User: The target is a GTP-binding protein from Pseudomonadota.

Target sequence: MTTVFIAGSIKIKNLDVRVKERIDTIVTSNFDVLVGDADGADTSIQTYLQERSAKRAVVYCSGSFPRNNVGRWPVHTVDTEATPGTRAFFTAKDLEMAKKADFGLMIWDTQSTGTLSNVIELLRQKKKSVVYVNKVKAFKNVGDVKQLEELVGLMSEPALKKADAKIRLFEKIDRLKHQQGDMFAV

Starting binder: QNILDMSIEELLEKFGLDDDYMSEEEAKRFFEIMKEYYKKYGKQGYSYTEIFKLVFNDLAKEKQ

A model of the two together, with the target as the first chain:
Amino acid sequence: MTTVFIAGSIKIKNLDVRVKERIDTIVTSNFDVLVGDADGADTSIQTYLQERSAKRAVVYCSGSFPRNNVGRWPVHTVDTEATPGTRAFFTAKDLEMAKKADFGLMIWDTQSTGTLSNVIELLRQKKKSVVYVNKVKAFKNVGDVKQLEELVGLMSEPALKKADAKIRLFEKIDRLKHQQGDMFAV
Amino acid sequence: QNILDMSIEELLEKFGLDDDYMSEEEAKRFFEIMKEYYKKYGKQGYSYTEIFKLVFNDLAKEKQ
């Protein structure tokens, strides 16, 4: 059974028709869907899944209760050793979804570090993401570090600085490059 | 420093809460409530971390 991690930027409140069509295919293909509990894209994804009568969804949350569970789907609460209130605490659910999923579908505003972090984590696990970039109204595939760099190239300078400060973006990209290049180290 | 003395911006930086996980409006409400809980539960020996988790779960529970 194929499992997909669907997430997106907290500032995205409406899903583009192209994203809805992709979700339609996921539902009709009977994939298992993992979705977060946040406002913004997570809630919009949940709402659309409910409109499509999706049965195979699980809402992940880092606390004892999901912030949003529009379709009353099963809830997976994530136990974490991360200190409550830290970024690590909030990302614990995202890491678990990335671990469980076969691939990701991300809805991105070129600003969100959290959405970008999901793409990077999936890639670190040698998993692919499909990223809908709102401002260019197009899907971008990310299955290697070159494609990740192309995606990151859409970001403004302030967004890059924010991401690097929050998640060490450039260090993570360098690590992925070495991982992909290690076949020549022998 | 005591969270009662911190601005909302300072609290966002301390906890790493940003527009990735909470909207600005959601975060403001959260930290206002956290300050009220700290006045009550801090006197009872609850750690600041425990109070954060209590507020987070209570707010999520209200939406059920």

Reply: All structures and binding effects discussed here are predicted rather than measured.

User: Binder Phe56 rests against target Gly63, Arg67, Phe89 and Phe90. Lys61 and Gln64 touch target Phe65, and Gln64 hydrogen-bonds to Pro66's backbone. Tell me if Phe56Thr with Lys61Tyr and Gln64Tyr compromises binding.

Reply: Yes, predicted binding is compromised. The mutant cannot be placed reliably, though losing a well-packed aromatic ring may contribute.

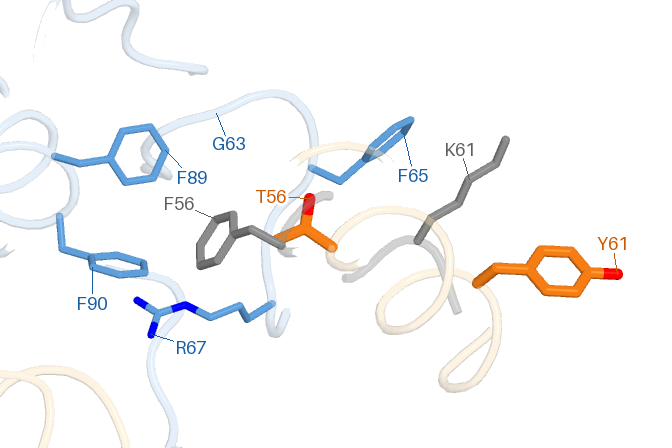
Phe56Thr and Lys61Tyr (old side chains gray, new orange) with target Phe65, Arg67, Phe89 and Phe90 (blue). Only one of the repeated predictions is pictured each time, with dashes for its possible hydrogen bonds; the discussion ignores those that don't recur across predictions.

User: Binder Ser23 grazes target Ile10, Phe52 contacts target Pro84, Gly85 and Phe90, and Asn57 hydrogen-bonds to target Ser64's backbone. True or false: Ser23Val, Phe52Tyr and Asn57His together would favor binding.

Reply: False; they are predicted to disfavor it. With the binding geometry uncertain, the cause is unclear.

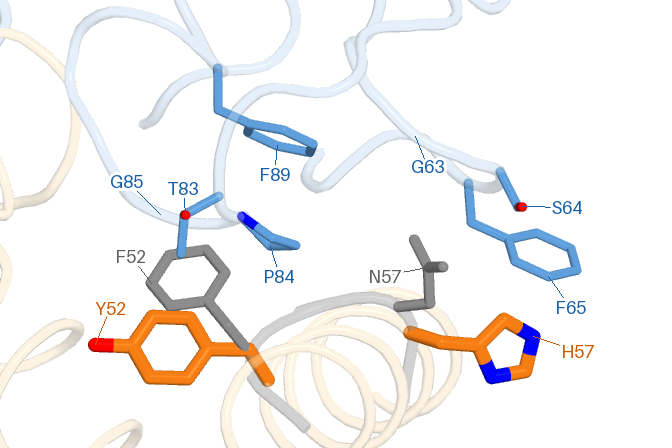
Phe52Tyr and Asn57His with target Ser64, Pro84 and Gly85.

User: Binder Leu17 leans on target Phe90. Does Leu17Ile cost us anything?

Reply: No cost; predicted binding holds. Isoleucine contacts target Gly85 instead, suggesting a tolerant loop position. Without a gain, the starting design stays.

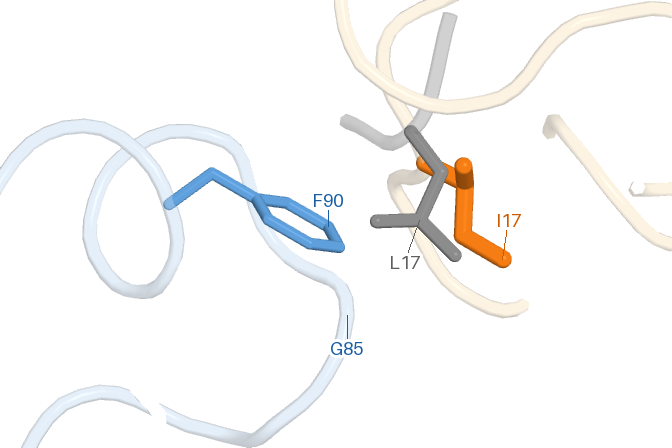
Leu17Ile with target Gly85 and Phe90.

User: Binder Thr49 touches target Pro84, while Leu17 and Phe56 share target Phe90. Tell me whether Leu17Val, Thr49Ile and Phe56Trp leave binding better or worse.

Reply: Neither; predicted binding looks about equal, so none is kept. Trp56 adds a hydrogen bond to target Ser62's backbone, perhaps offset by looser packing at Val17 and a lost salt bridge between binder Asp19 and target Lys162.

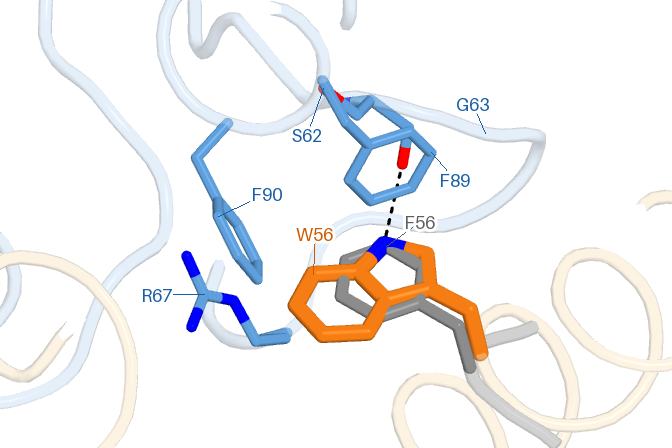
Phe56Trp with target Ser62, Arg67, Phe89 and Phe90.

User: Binder Asp20 forms salt bridges with target Arg87 and Lys166, and hydrogen-bonds to Ser112 and the Thr113 and Gly114 backbones. Binder Asn57 and Gln64 bond to the target's backbone too. Tell me if Asp20Gln, Asn57Gln and Gln64Met compromise binding.

Reply: Yes, computed binding suffers, and no dependable complex emerges. Removing the charge between two basic target residues is a plausible cause.

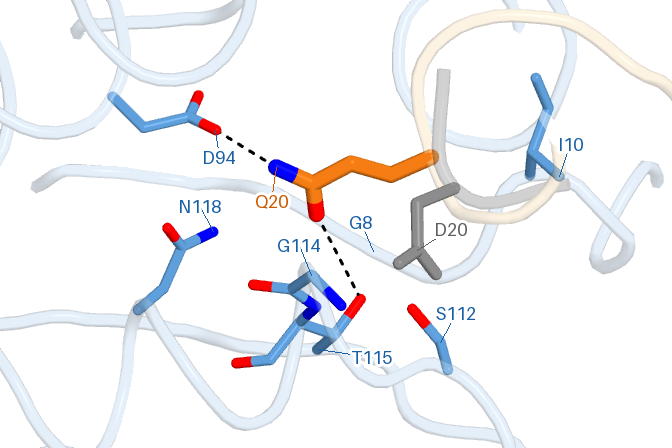
Asp20Gln with target Asp94, Ser112 and Gly114.

User: In the binder's loop, Leu17 touches target Phe90, Asp19 pairs with target Lys11 and Lys162, and Ser23 grazes target Ile10. True or false: Leu17Val, Asp19Asn and Ser23Asp would favor binding.

Reply: False; predicted binding is essentially unaffected, and the starting design stays. The new residues hardly reach the target, so Asp19's salt bridges seem dispensable, as solvent-exposed pairs often are.

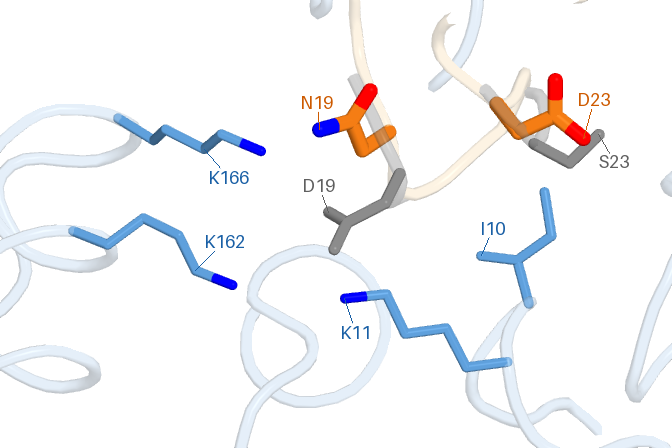
Asp19Asn and Ser23Asp with target Ile10, Lys11 and Lys162.

User: Binder Met22 contacts target Phe90, and Glu26, in the second helix, sits near the like-charged target Asp39. Lys63 pairs with that aspartate and contacts target Arg67 and Asn68. Do Met22Val, Glu26Phe and Lys63Arg cost us anything?

Reply: No, the mutant gains predicted binding and becomes the best design so far. Val22 still meets target Phe90, and Phe26 lies against target Arg67. Arg63 keeps the bonds to target Asp39 and Asn68 and adds one to Arg67's backbone, while binder Ser23 now hydrogen-bonds to Asp39. Arginine's extra donors or reduced repulsion may help, but the effects cannot be separated.

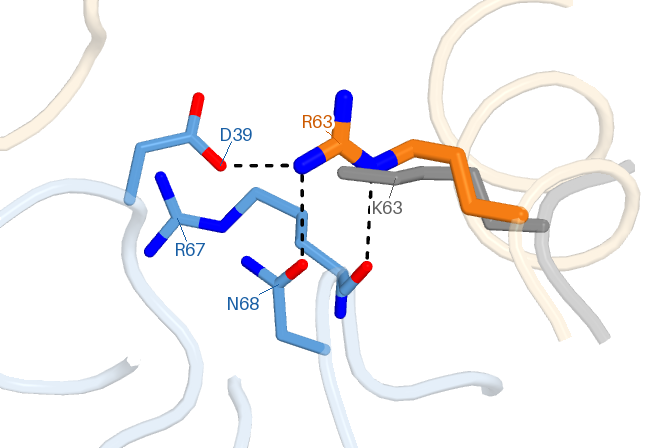
Lys63Arg with target Asp39, Arg67 and Asn68.

User: Binder Asp18 now pairs with target Lys166 and contacts Gly85 and Arg87. Binder Asn57 skims the target's Ser64 loop, where Lys61 touches Phe65. Tell me whether Asp18Gln, Asn57Val and Lys61Asp leave binding better or worse.

Reply: Far worse, by prediction. Losing Asp18's salt bridge could matter, but the modelled arrangement is too uncertain to tell.

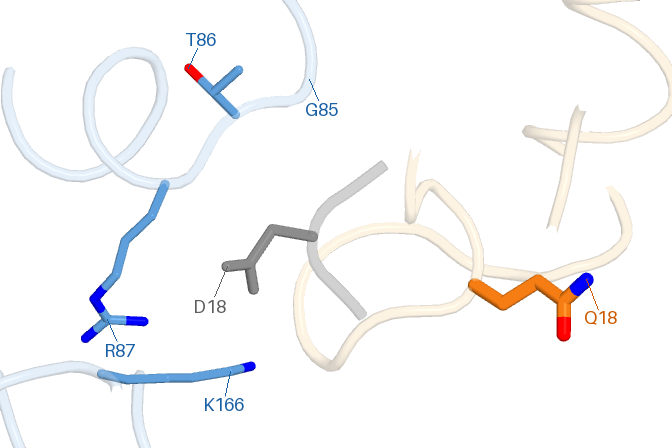
Asp18Gln, overlaid on the earlier design's pose, with target Gly85, Arg87 and Lys166.

User: Binder Asp19 pairs with target Lys166, Asp20 bridges target Arg87 and Lys166, and Ala60 touches target Phe65 and Arg67. Tell me if Asp19Tyr, Asp20Thr and Ala60Leu compromise binding.

Reply: Yes, predicted binding is compromised. Leu60 keeps alanine's partners, Tyr19 merely brushes target Ile10, and Thr20 makes only a hydrogen bond to target Arg87. Since Asp19 was replaceable earlier, losing Asp20's network seems the likelier cause.

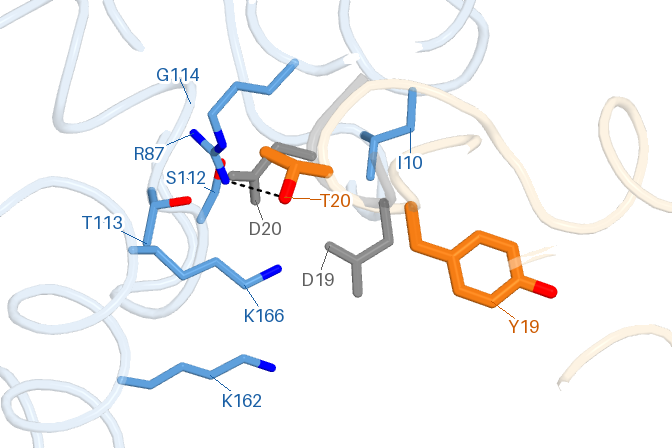
Asp20Thr and Asp19Tyr with target Ile10, Arg87 and Lys166.

User: On the binder's third helix, Phe56 contacts target Arg67, Pro84, Phe89 and Phe90, while Ala60 and Lys61 share target Phe65. True or false: Phe56Trp, Ala60Phe and Lys61Ile would favor binding.

Reply: False; they are predicted to disfavor it strongly. All three still contact the target, but binder Arg63 loses its salt bridge to target Asp39, and Gln64 its bond to target Pro66. The combined bulk may displace the helix's end.

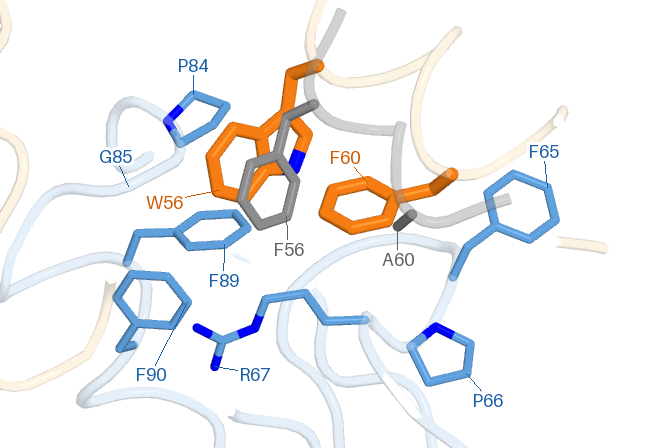
Phe56Trp and Ala60Phe with target Phe65, Arg67, Phe89 and Phe90.

User: With binder Phe56 in that same patch, does Phe56Trp alone cost us anything?

Reply: No, it gains predicted binding and is carried forward. Trp56 lies against target Arg67 and Phe90, and binder Asn57 regains its bond to target Ser64's backbone. The broader ring probably suits these cationic and aromatic neighbors. Accompanying mutations, or a different background, may have masked this earlier.

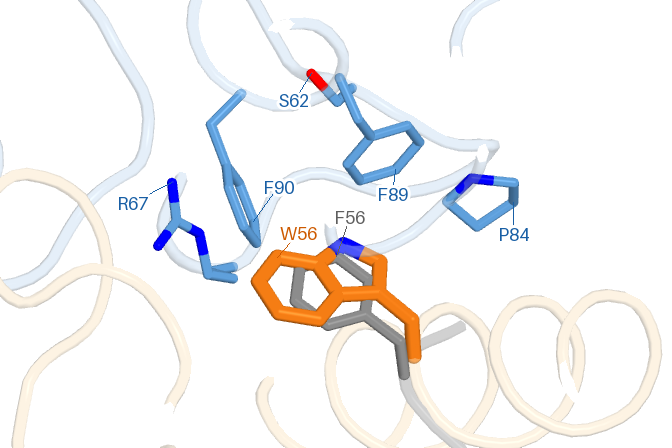
Phe56Trp with target Arg67, Pro84, Phe89 and Phe90.

User: Binder Tyr21 hydrogen-bonds to target Arg67 and Arg87 and nestles against Phe90, Thr91 and Gly114. Ser23 bonds to target Asp39, and Asn57 to target Ser64. Tell me whether Tyr21Gln, Ser23Lys and Asn57Thr leave binding better or worse than the best design so far.

Reply: Predicted binding is far worse, with no trustworthy placement. Losing tyrosine's combination of packing and hydrogen bonding may explain it, although all three positions had polar partners.

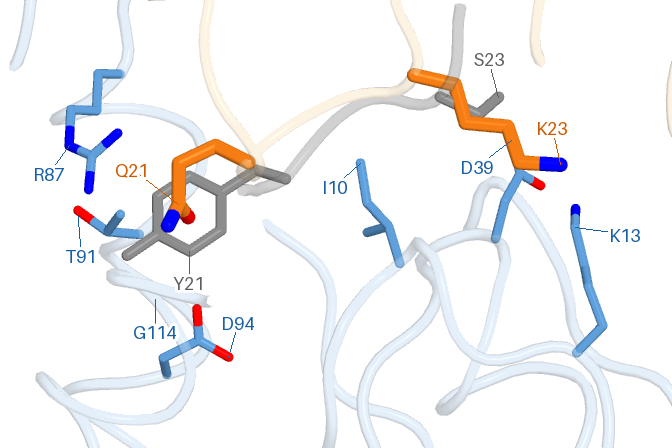
Tyr21Gln and Ser23Lys with target Asp39, Arg87 and Thr91.

User: Binder Phe26 touches target Arg67, Lys61 touches target Phe65, and Arg63 bonds to target Asp39, Arg67 and Asn68. Tell me if Phe26Leu, Lys61Thr and Arg63Trp compromise binding.

Reply: Yes, predicted binding falls sharply. Leu26 and Thr61 keep those partners, but Trp63 simply rests on target Pro66 and Arg67. Packing probably cannot replace arginine's salt bridge and hydrogen bonds.

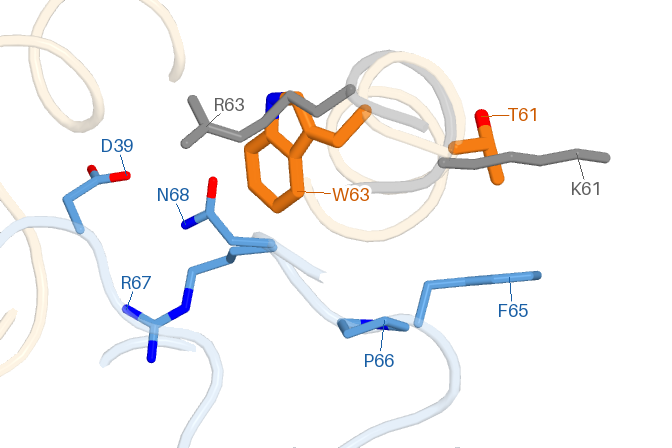
Arg63Trp and Lys61Thr with target Asp39, Phe65, Arg67 and Asn68.

User: Binder Phe26 contacts target Arg67, Lys53 target Pro84, and Ala60 target Phe65 and Arg67. True or false: Phe26Glu, Lys53His and Ala60Thr would favor binding.

Reply: True, by prediction, and all three are kept. His53 hydrogen-bonds to target Ala82's backbone and fits against Pro84 and Phe89, while Thr60 touches target Phe65. The restored Glu26 pairs with target Arg67, perhaps offsetting repulsion from Asp39. No single mutation can take the credit.

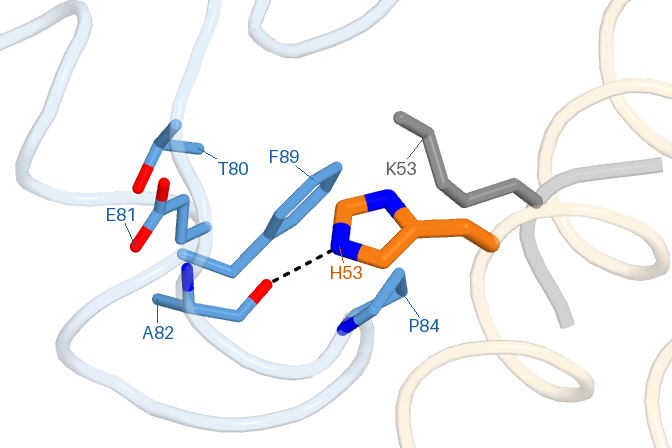
Lys53His with target Ala82, Pro84 and Phe89.

User: Binder Asn57 now lies against target Phe65. Does Asn57Asp cost us anything?

Reply: Yes, predicted binding weakens. Asp57 scarcely reaches target Ser64 and Phe65, and binder Tyr21 loses packing against target Arg87 and Gly114. A charged carboxylate probably suits this loop less than a neutral amide that can donate hydrogen bonds.

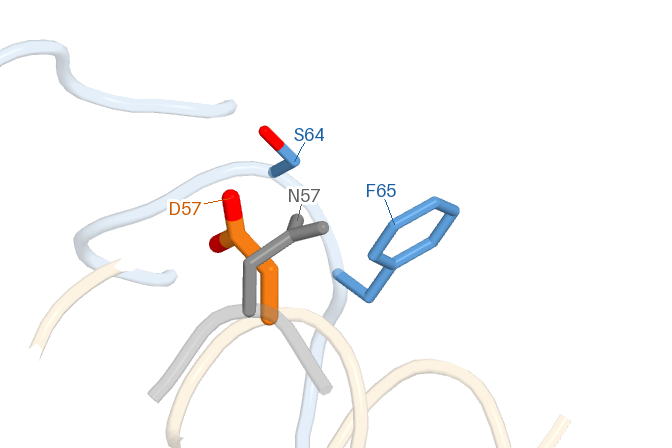
Asn57Asp with target Ser64 and Phe65.

User: Which design is best overall?

Reply: The one carrying Met22Val, Lys53His, Phe56Trp, Ala60Thr and Lys63Arg. Its interface is confidently modelled, and its predicted binding is far better than the starting design's.

Final binder: QNILDMSIEELLEKFGLDDDYVSEEEAKRFFEIMKEYYKKYGKQGYSYTEIFHLVWNDLTKERQ

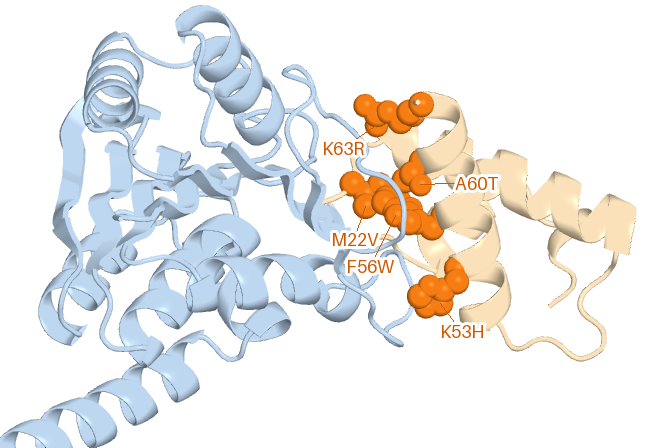
The final complex, with the target pale blue, the binder pale orange and changed side chains as orange spheres.

User: What does this target want from a binder?

Reply: The predictions favor an acidic binder loop, with Asp18 and especially Asp20 facing target Arg87 and Lys166, beside an aromatic Tyr21 reaching target Phe90. On the third helix, they favor a broad ring, Trp56, against target Arg67 and Phe90, a neutral Asn57 beside target Phe65, and a cationic Arg63 paired with target Asp39. His53 and a compact residue at 60 also fit. Of these, only positions 56 and 57 have support from single mutations.

Binder positions 17 and 19 look tolerant. The predictions argue against an acid at 57 and, less certainly, against neutralizing Asp20, removing the rings at 21 or 56, replacing Lys61, or putting bulky hydrophobic residues at 60 or 63.